Mutations in a nanobody designed against phage FluMu protein gp41

The target was phage FluMu protein gp41 from Burkholderiales, possibly a single domain of it: MPNFVGKFKKGMKIGKEVHMDYELREMTTEDMLEAEVEAPLSTPMNYKAAVAARQLVRVGSYEGPFTTGMVRKLHPVDFNELTMVGLDEVAKLGEDSSPSVETD

The starting binder was this nanobody, numbered sequentially rather than by an antibody scheme: DVQLVESGGGLVQPGGSLRLSCAASGFTIRNMLVGWFRQAPGKEREFIGAIYARGGTTYYAISERGRFTISRDNSKNTLYLQMNSLRPEDTAVYYCAAFDPSLDEPPFSEELGYWGQGTLVTVSS

The predicted pose of the binder on its target:
Amino acid sequence: MPNFVGKFKKGMKIGKEVHMDYELREMTTEDMLEAEVEAPLSTPMNYKAAVAARQLVRVGSYEGPFTTGMVRKLHPVDFNELTMVGLDEVAKLGEDSSPSVETD
Amino acid sequence: DVQLVESGGGLVQPGGSLRLSCAASGFTIRNMLVGWFRQAPGKEREFIGAIYARGGTTYYAISERGRFTISRDNSKNTLYLQMNSLRPEDTAVYYCAAFDPSLDEPPFSEELGYWGQGTLVTVSS
């Protein structure tokens, strides 16, 4: 499955620049299990950040490494989008394409 | 005391291979984002690659794809760098570093992690 390429609304600051483009690879079971060890499921937003940090392939020209802290510092609008896109089911459902979650 | 100690550097011929080790003491690498960097004389420190030591995601600098492999042995608290197809331009002091995954900026700054003293790799015919 090809990587998902998207755009942040507020962006991620890397160095002195703010970057808007991002690329995510497909989530793996290993990503989920490793993120669970880093951030317990009793803190589900922290867990989502840890998974997303593992899926990020690049932001702008920066190709990693990405940390959970970098994801946690995103504007909430970008954090919510990134962690939603990271789910395989959301990426697959993007082919039917209804962005109503963000408009509602 | 927290310490990272690189070893395995030395002189190698072009096209050769070398395996570097980085032993950690005073902390457990298992909970860290750990990686390798290098610095050639007169140049800035350069990112090679990094791994979440528990497993999973590995990052490599685009210029090093295919030649270098990062691995770890959590039971020995040790990070490894396998270098193949070495070239004279790979000559540098090689450093390992460990960073907290909660860090909120790219983990390249010397003040943001634990760093070893380095091991010299010389690639020369």

All structures and binding outcomes described here were predicted computationally, and none was measured.

Mutating binder arginine 54 to asparagine was predicted to leave binding about the same. In CDR2, the arginine had formed a salt bridge with target Glu34 and rested against Val37, whereas asparagine simply lay against Glu34. The salt bridge therefore seemed dispensable. The starting sequence remained the working design.

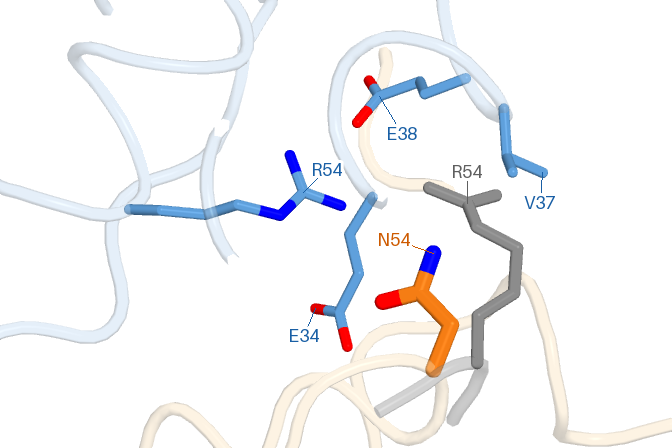
Binder arginine 54 (gray) to asparagine (orange), with target Glu34, Val37, Glu38 and Arg54 in blue. In every panel, a dashed line is a polar contact in that particular model; the discussion ignores those that don't recur across predictions.

With tyrosine 52 to asparagine, arginine 54 to tyrosine and proline 107 to tyrosine, predicted affinity stayed near that of the working design. Asn52 only grazed target Arg54 and Phe66, giving up the tyrosine's packing and hydrogen bond. Meanwhile, Tyr54 lay against target Val37 and Glu38, and Tyr107 reached target Thr67 as well as Pro65. Gains and losses may have cancelled, and the mutations were not kept.

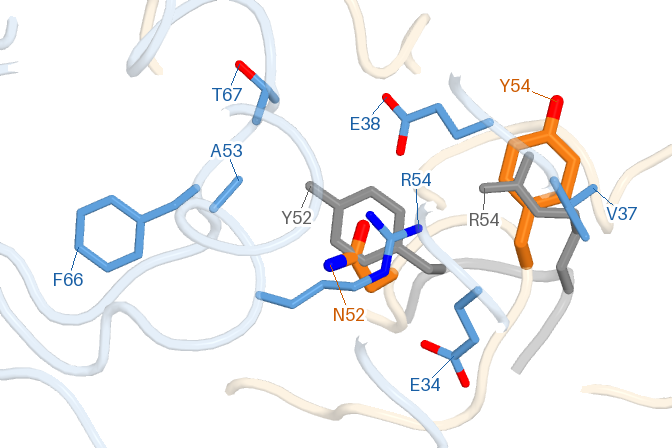
Arginine 54 to tyrosine and tyrosine 52 to asparagine, with target Val37, Glu38, Arg54 and Phe66.

The mutant combining aspartate 104 to serine and proline 106 to leucine came out behind the working design in the predictions and was dropped. In CDR3, Asp104 had touched target Gly69 and formed a salt bridge with Lys73, while Pro106 had sat against target Ile14, Tyr62 and Met70. The mutant could not be placed reliably on the target, so its contacts offered no explanation.

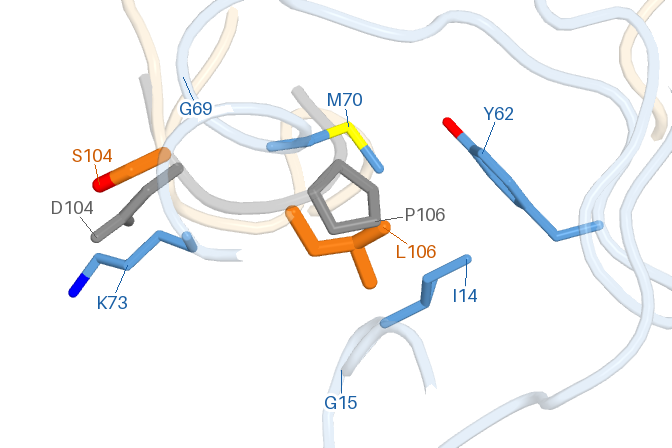
Aspartate 104 to serine and proline 106 to leucine, with target Ile14, Tyr62, Met70 and Lys73.

Proline 106 to alanine, applied alone, yielded a binder predicted to be tighter. Alanine still touched target Ile14 and Tyr62, though not Met70. Elsewhere, binder Gly56 and Ser63 gained hydrogen bonds to target Glu34 and Glu63, respectively, and binder Arg54 lost its salt bridge. Removing the rigid proline ring may have let the nanobody settle differently. This mutant became the working design.

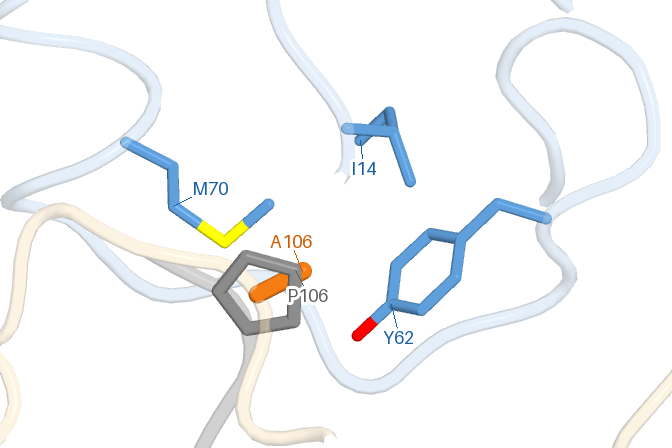
Proline 106 to alanine, with target Ile14, Tyr62 and Met70.

After arginine 54 to tyrosine, serine 102 to aspartate and phenylalanine 108 to serine, modelled binding was better than that of the working design. Tyr54 added target Glu38 to the existing contact with Val37. Where Ser102 had only brushed target Gly69, Asp102 formed a salt bridge with target Arg72, despite the like charge of nearby Glu38. Ser108 gave up the phenylalanine's contacts with target Ile14, Gly15 and Tyr62. No single mutation could be credited, and all three were carried forward.

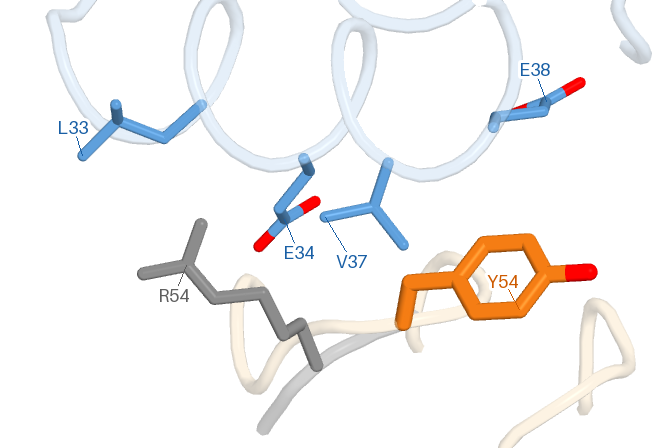
Arginine 54 to tyrosine, with target Leu33, Glu34, Val37 and Glu38.

The complex with the binder bearing serine 109 to arginine was predicted to be about as tight as before. Neither residue made a lasting contact with the target, which probably left the added charge with little to do. The working design kept serine.

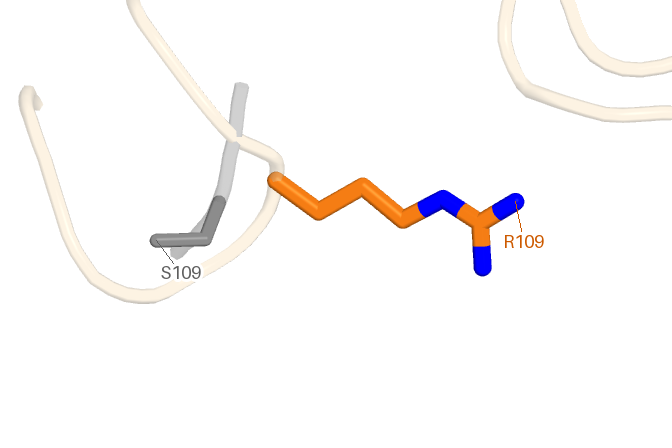
Serine 109 to arginine, with no target residue close enough to be drawn.

Changing leucine 103 to glycine was predicted to compromise binding. Both residues made the same backbone hydrogen bonds to target Thr67 and Met70, although in the mutant binder Asp104 lost contact with target Gly69 and binder Pro107 gained one with Thr67. Glycine's flexibility may have made the bound shape of CDR3 costlier to hold. Leucine stayed.

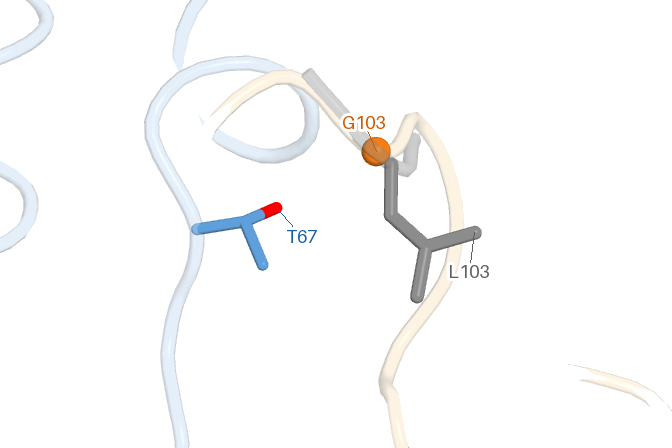
Leucine 103 to glycine, with target Thr67.

Following threonine 57 to lysine, aspartate 104 to glutamine and alanine 106 to glycine, computed affinity decreased. Lys57 lost the threonine's side-chain hydrogen bond to target Glu34. It reached target Thr28 and Glu30 and formed a salt bridge with Asp31, but also brought its positive charge near Arg25. Gln104 preserved the aspartate's contacts, while Gly106 largely lost the packing against target Ile14 and Tyr62. Either the repulsion or the missing methyl group could have been responsible, and the mutant was set aside.

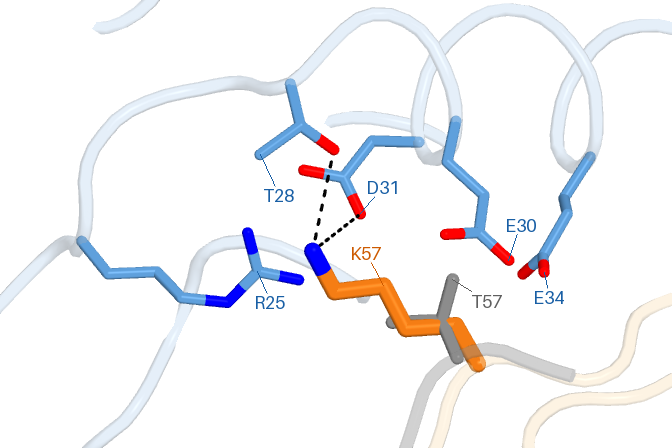
Threonine 57 to lysine, with target Arg25, Thr28, Glu30, Asp31 and Glu34.

The mutant with glycine 55 to serine, threonine 57 to serine and leucine 103 to serine fell far behind the working design in the predictions. Ser55 hydrogen-bonded to target Glu34, Ser57 switched from Glu34 to Glu30, and Ser103 retained the leucine's backbone bonds. However, binder Ala53 and Gly56 lost their backbone hydrogen bonds to the target, and Tyr54 left target Glu38. Disturbing CDR2 may have outweighed new contacts at binder Tyr59 and Pro107, and losing the leucine may also have contributed. None of the three was kept.

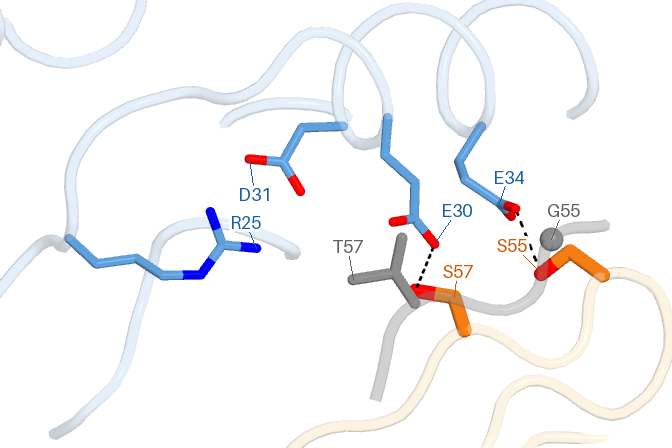
Threonine 57 to serine and glycine 55 to serine, with target Arg25, Glu30, Asp31 and Glu34.

Leucine 33 to isoleucine together with aspartate 100 to serine yielded a binder expected to hold the target more tightly. In CDR1, residue 33 moved its contact from target Pro65 to Thr67, while residue 100 only skimmed Thr67 in either form. Binder Tyr59 traded contacts with target Val57 and Glu63 for packing against Pro65 and a hydrogen bond to the Phe66 backbone. The pair may have improved the fit along this target loop, and both entered the working design.

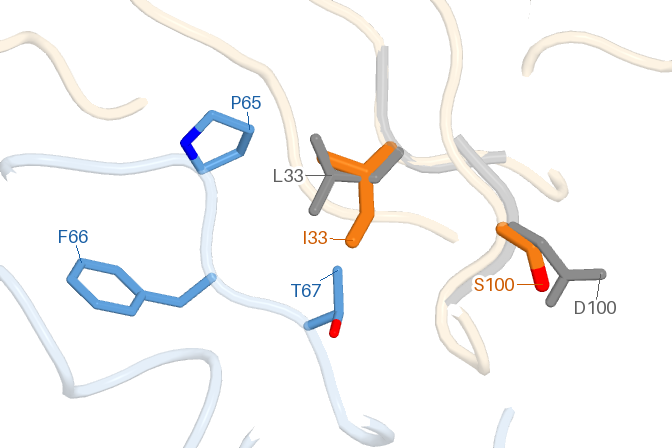
Leucine 33 to isoleucine and aspartate 100 to serine, with target Pro65, Phe66 and Thr67.

After isoleucine 33 to leucine and aspartate 102 to tyrosine, predicted binding was worse than that of the working design. Leu33 shifted back from target Thr67 to Pro65. Tyr102 replaced the salt bridge to target Arg72 with a hydrogen bond to the Glu38 backbone, plausibly a poor exchange, although the two effects could not be separated. Both mutations were discarded.

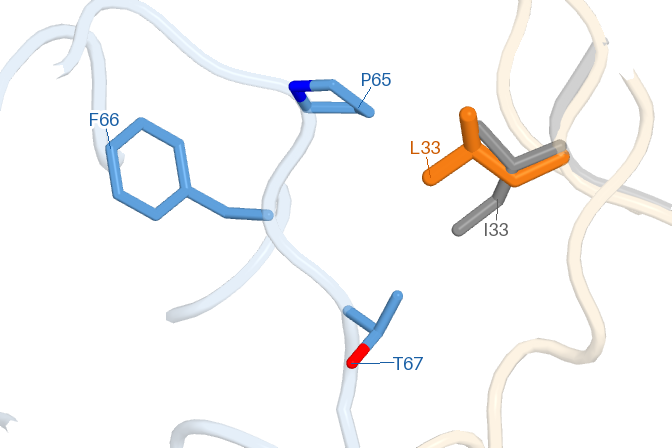
Isoleucine 33 to leucine, with target Pro65, Phe66 and Thr67.

The complex carrying binder leucine 103 to isoleucine was modelled as about equally tight. The backbone bonds to target Thr67 and Met70 persisted, though binder Ala106 lost a contact it had regained with Met70. Set beside the glycine result, this suggested that a bulky aliphatic side chain mattered more than its exact branching. The working design was unchanged.

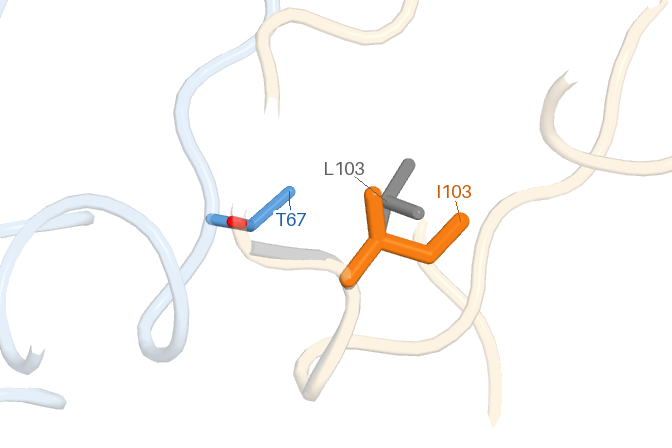
Leucine 103 to isoleucine, with target Thr67.

Reverting tyrosine 54 to arginine and alanine 106 to proline was predicted to weaken binding greatly. Binder Arg54 touched target Val37 but not Glu38, and Pro106 met the same target residues as alanine: Ile14, Tyr62 and Met70. These small contact changes did not explain so large a loss, though its direction agreed with the earlier preference for alanine. Tyr54 and Ala106 stayed in the binder.

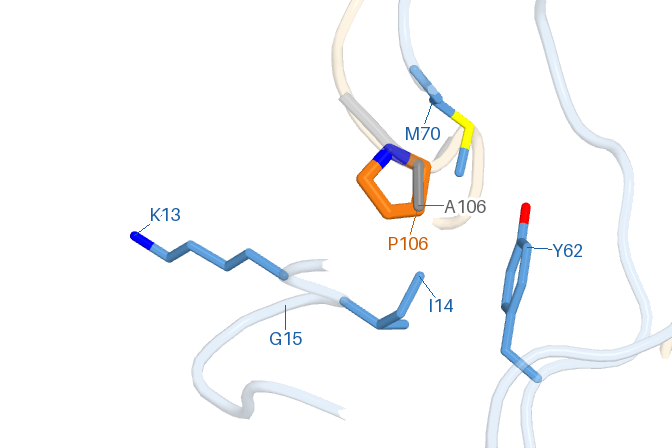
Alanine 106 to proline, with target Ile14, Tyr62 and Met70.

With glycine 56 to histidine and proline 107 to tyrosine, computed affinity fell relative to the working design. His56 preserved the backbone hydrogen bond to target Glu34, but Tyr107 left target Pro65 and made only glancing contact with Ile14 and Gly15. Tyr107 had reached Pro65 in an earlier mutant, so its fit seemed to depend on the surrounding sequence, and a cost from histidine could not be excluded. Neither was retained.

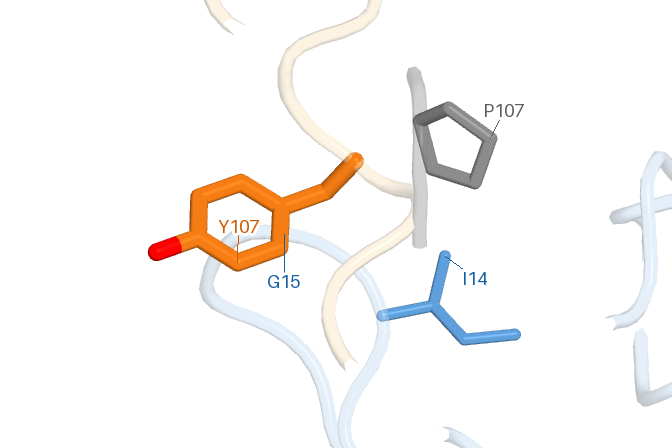
Proline 107 to tyrosine, with the old binder laid onto the new pose beside target Ile14 and Gly15.

The mutant pairing tyrosine 52 to aspartate with tyrosine 54 to methionine was predicted to trail the working design by a wide margin and was dropped. Tyr52 had rested against target Ala53 and Arg54. Asp52 formed a salt bridge with that arginine but sat close to the negatively charged Glu34, while Met54 touched target Glu34 and Val37 instead of Val37 and Glu38. Binder Gly56, Thr57 and Tyr59 all lost hydrogen bonds, suggesting that repulsion and lost aromatic packing had unsettled CDR2.

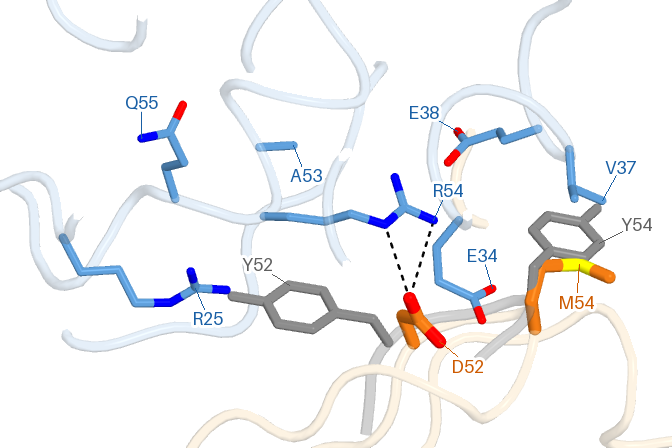
Tyrosine 52 to aspartate and tyrosine 54 to methionine, with target Glu34, Val37, Glu38, Ala53 and Arg54.

Aspartate 102 to tyrosine combined with alanine 106 to proline gave a looser binder in the predictions. Tyr102 again bonded to the backbone of target Glu38 instead of pairing with Arg72, and Pro106 kept the alanine's contacts. The lost charge pair and a more constrained loop were both plausible causes. The working design stood.

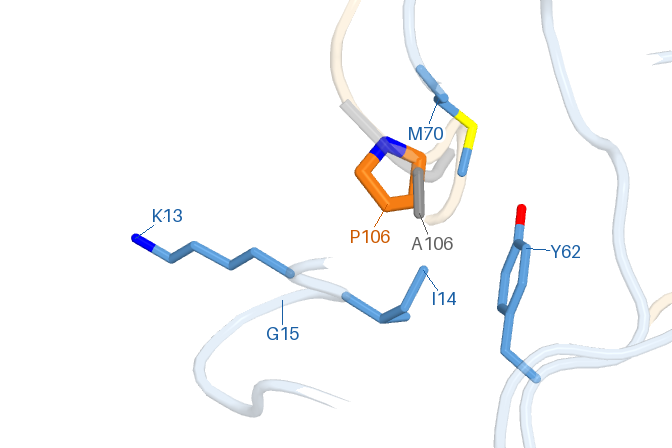
Alanine 106 to proline, with target Lys13, Ile14, Gly15, Tyr62 and Met70.

After binder alanine 53 to proline, modelled binding was on par with the working design. Either residue hydrogen-bonded to target Arg54 through its backbone, which probably explained why the side chain made little difference. Alanine was retained.

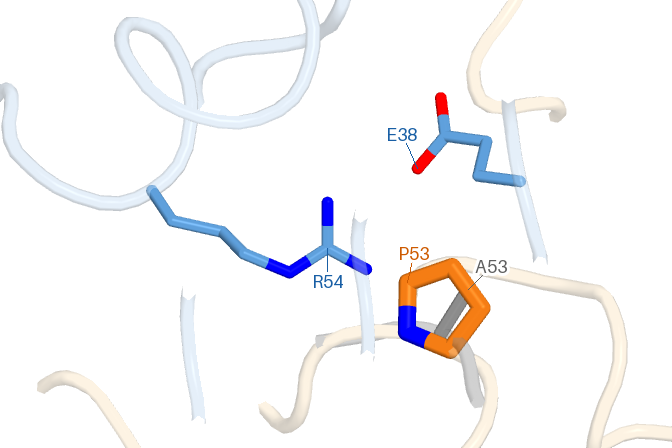
Binder alanine 53 to proline, with target Glu38 and Arg54.

The complex with the binder bearing aspartate 102 to tyrosine and leucine 103 to glycine was predicted to be looser. Tyr102 lay against target Glu38 and bonded to its backbone, but the salt bridge with Arg72 was gone. Gly103 kept its backbone bonds, as it had when it lowered predicted binding on its own, so the tyrosine's share of the loss was uncertain. Neither mutation was adopted.

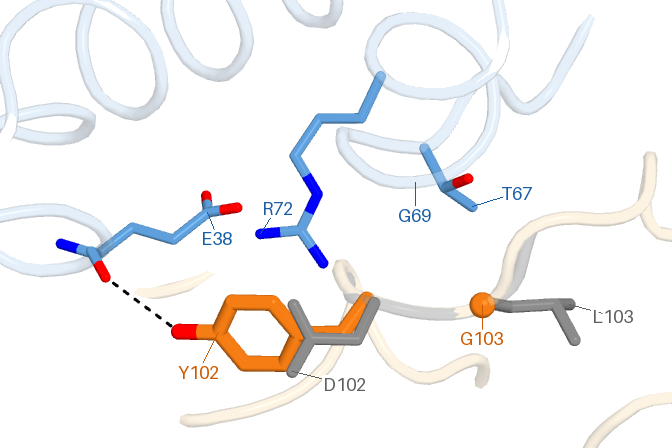
Leucine 103 to glycine and aspartate 102 to tyrosine, with target Glu38, Thr67, Gly69 and Arg72.

The best design overall carried leucine 33 to isoleucine, arginine 54 to tyrosine, aspartate 100 to serine, serine 102 to aspartate, proline 106 to alanine and phenylalanine 108 to serine. It was predicted to bind far better than the starting nanobody, and its interface was modelled with confidence.

Its sequence was: DVQLVESGGGLVQPGGSLRLSCAASGFTIRNMIVGWFRQAPGKEREFIGAIYAYGGTTYYAISERGRFTISRDNSKNTLYLQMNSLRPEDTAVYYCAAFSPDLDEAPSSEELGYWGQGTLVTVSS

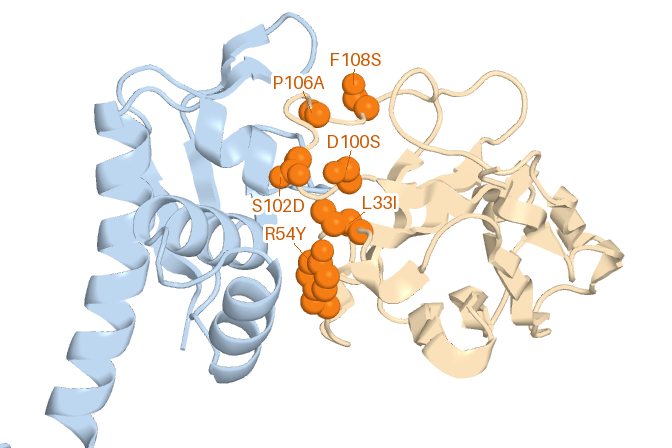
The whole final complex, with the target in pale blue, the binder in pale orange and the side chains that differ from the start as orange spheres.

Taken together, the predictions favored a binder that covered the target from Glu63 to Met70 with packing and backbone hydrogen bonds. Binder Phe37, Phe47, Tyr59, Phe99 and Pro107 gathered around target Pro65, framework residues 61 to 63 met target Glu63, and the backbones of binder Pro101 and Leu103 bonded to target residues 67 to 70. Single mutations supported alanine over proline at binder position 106, facing target Ile14 and Tyr62, and leucine or isoleucine over glycine at 103. With support only from combined mutations, the predictions also favored Ile33 with Ser100 near target Thr67, an acidic residue at 102 opposite target Arg72, and aromatic residues at 52 and 54 against the target's helices, with binder Gly56 and Thr57 bonded to target Glu34.

The predictions argued against glycine at binder position 103 and proline at 106 and, less directly, against tyrosine at 102, glycine or leucine at 106, and changes at 55 to 57. Aspartate at 52 and lysine at 57 also called for caution: each gained a salt bridge but sat near a like charge, in a mutant predicted to bind more weakly.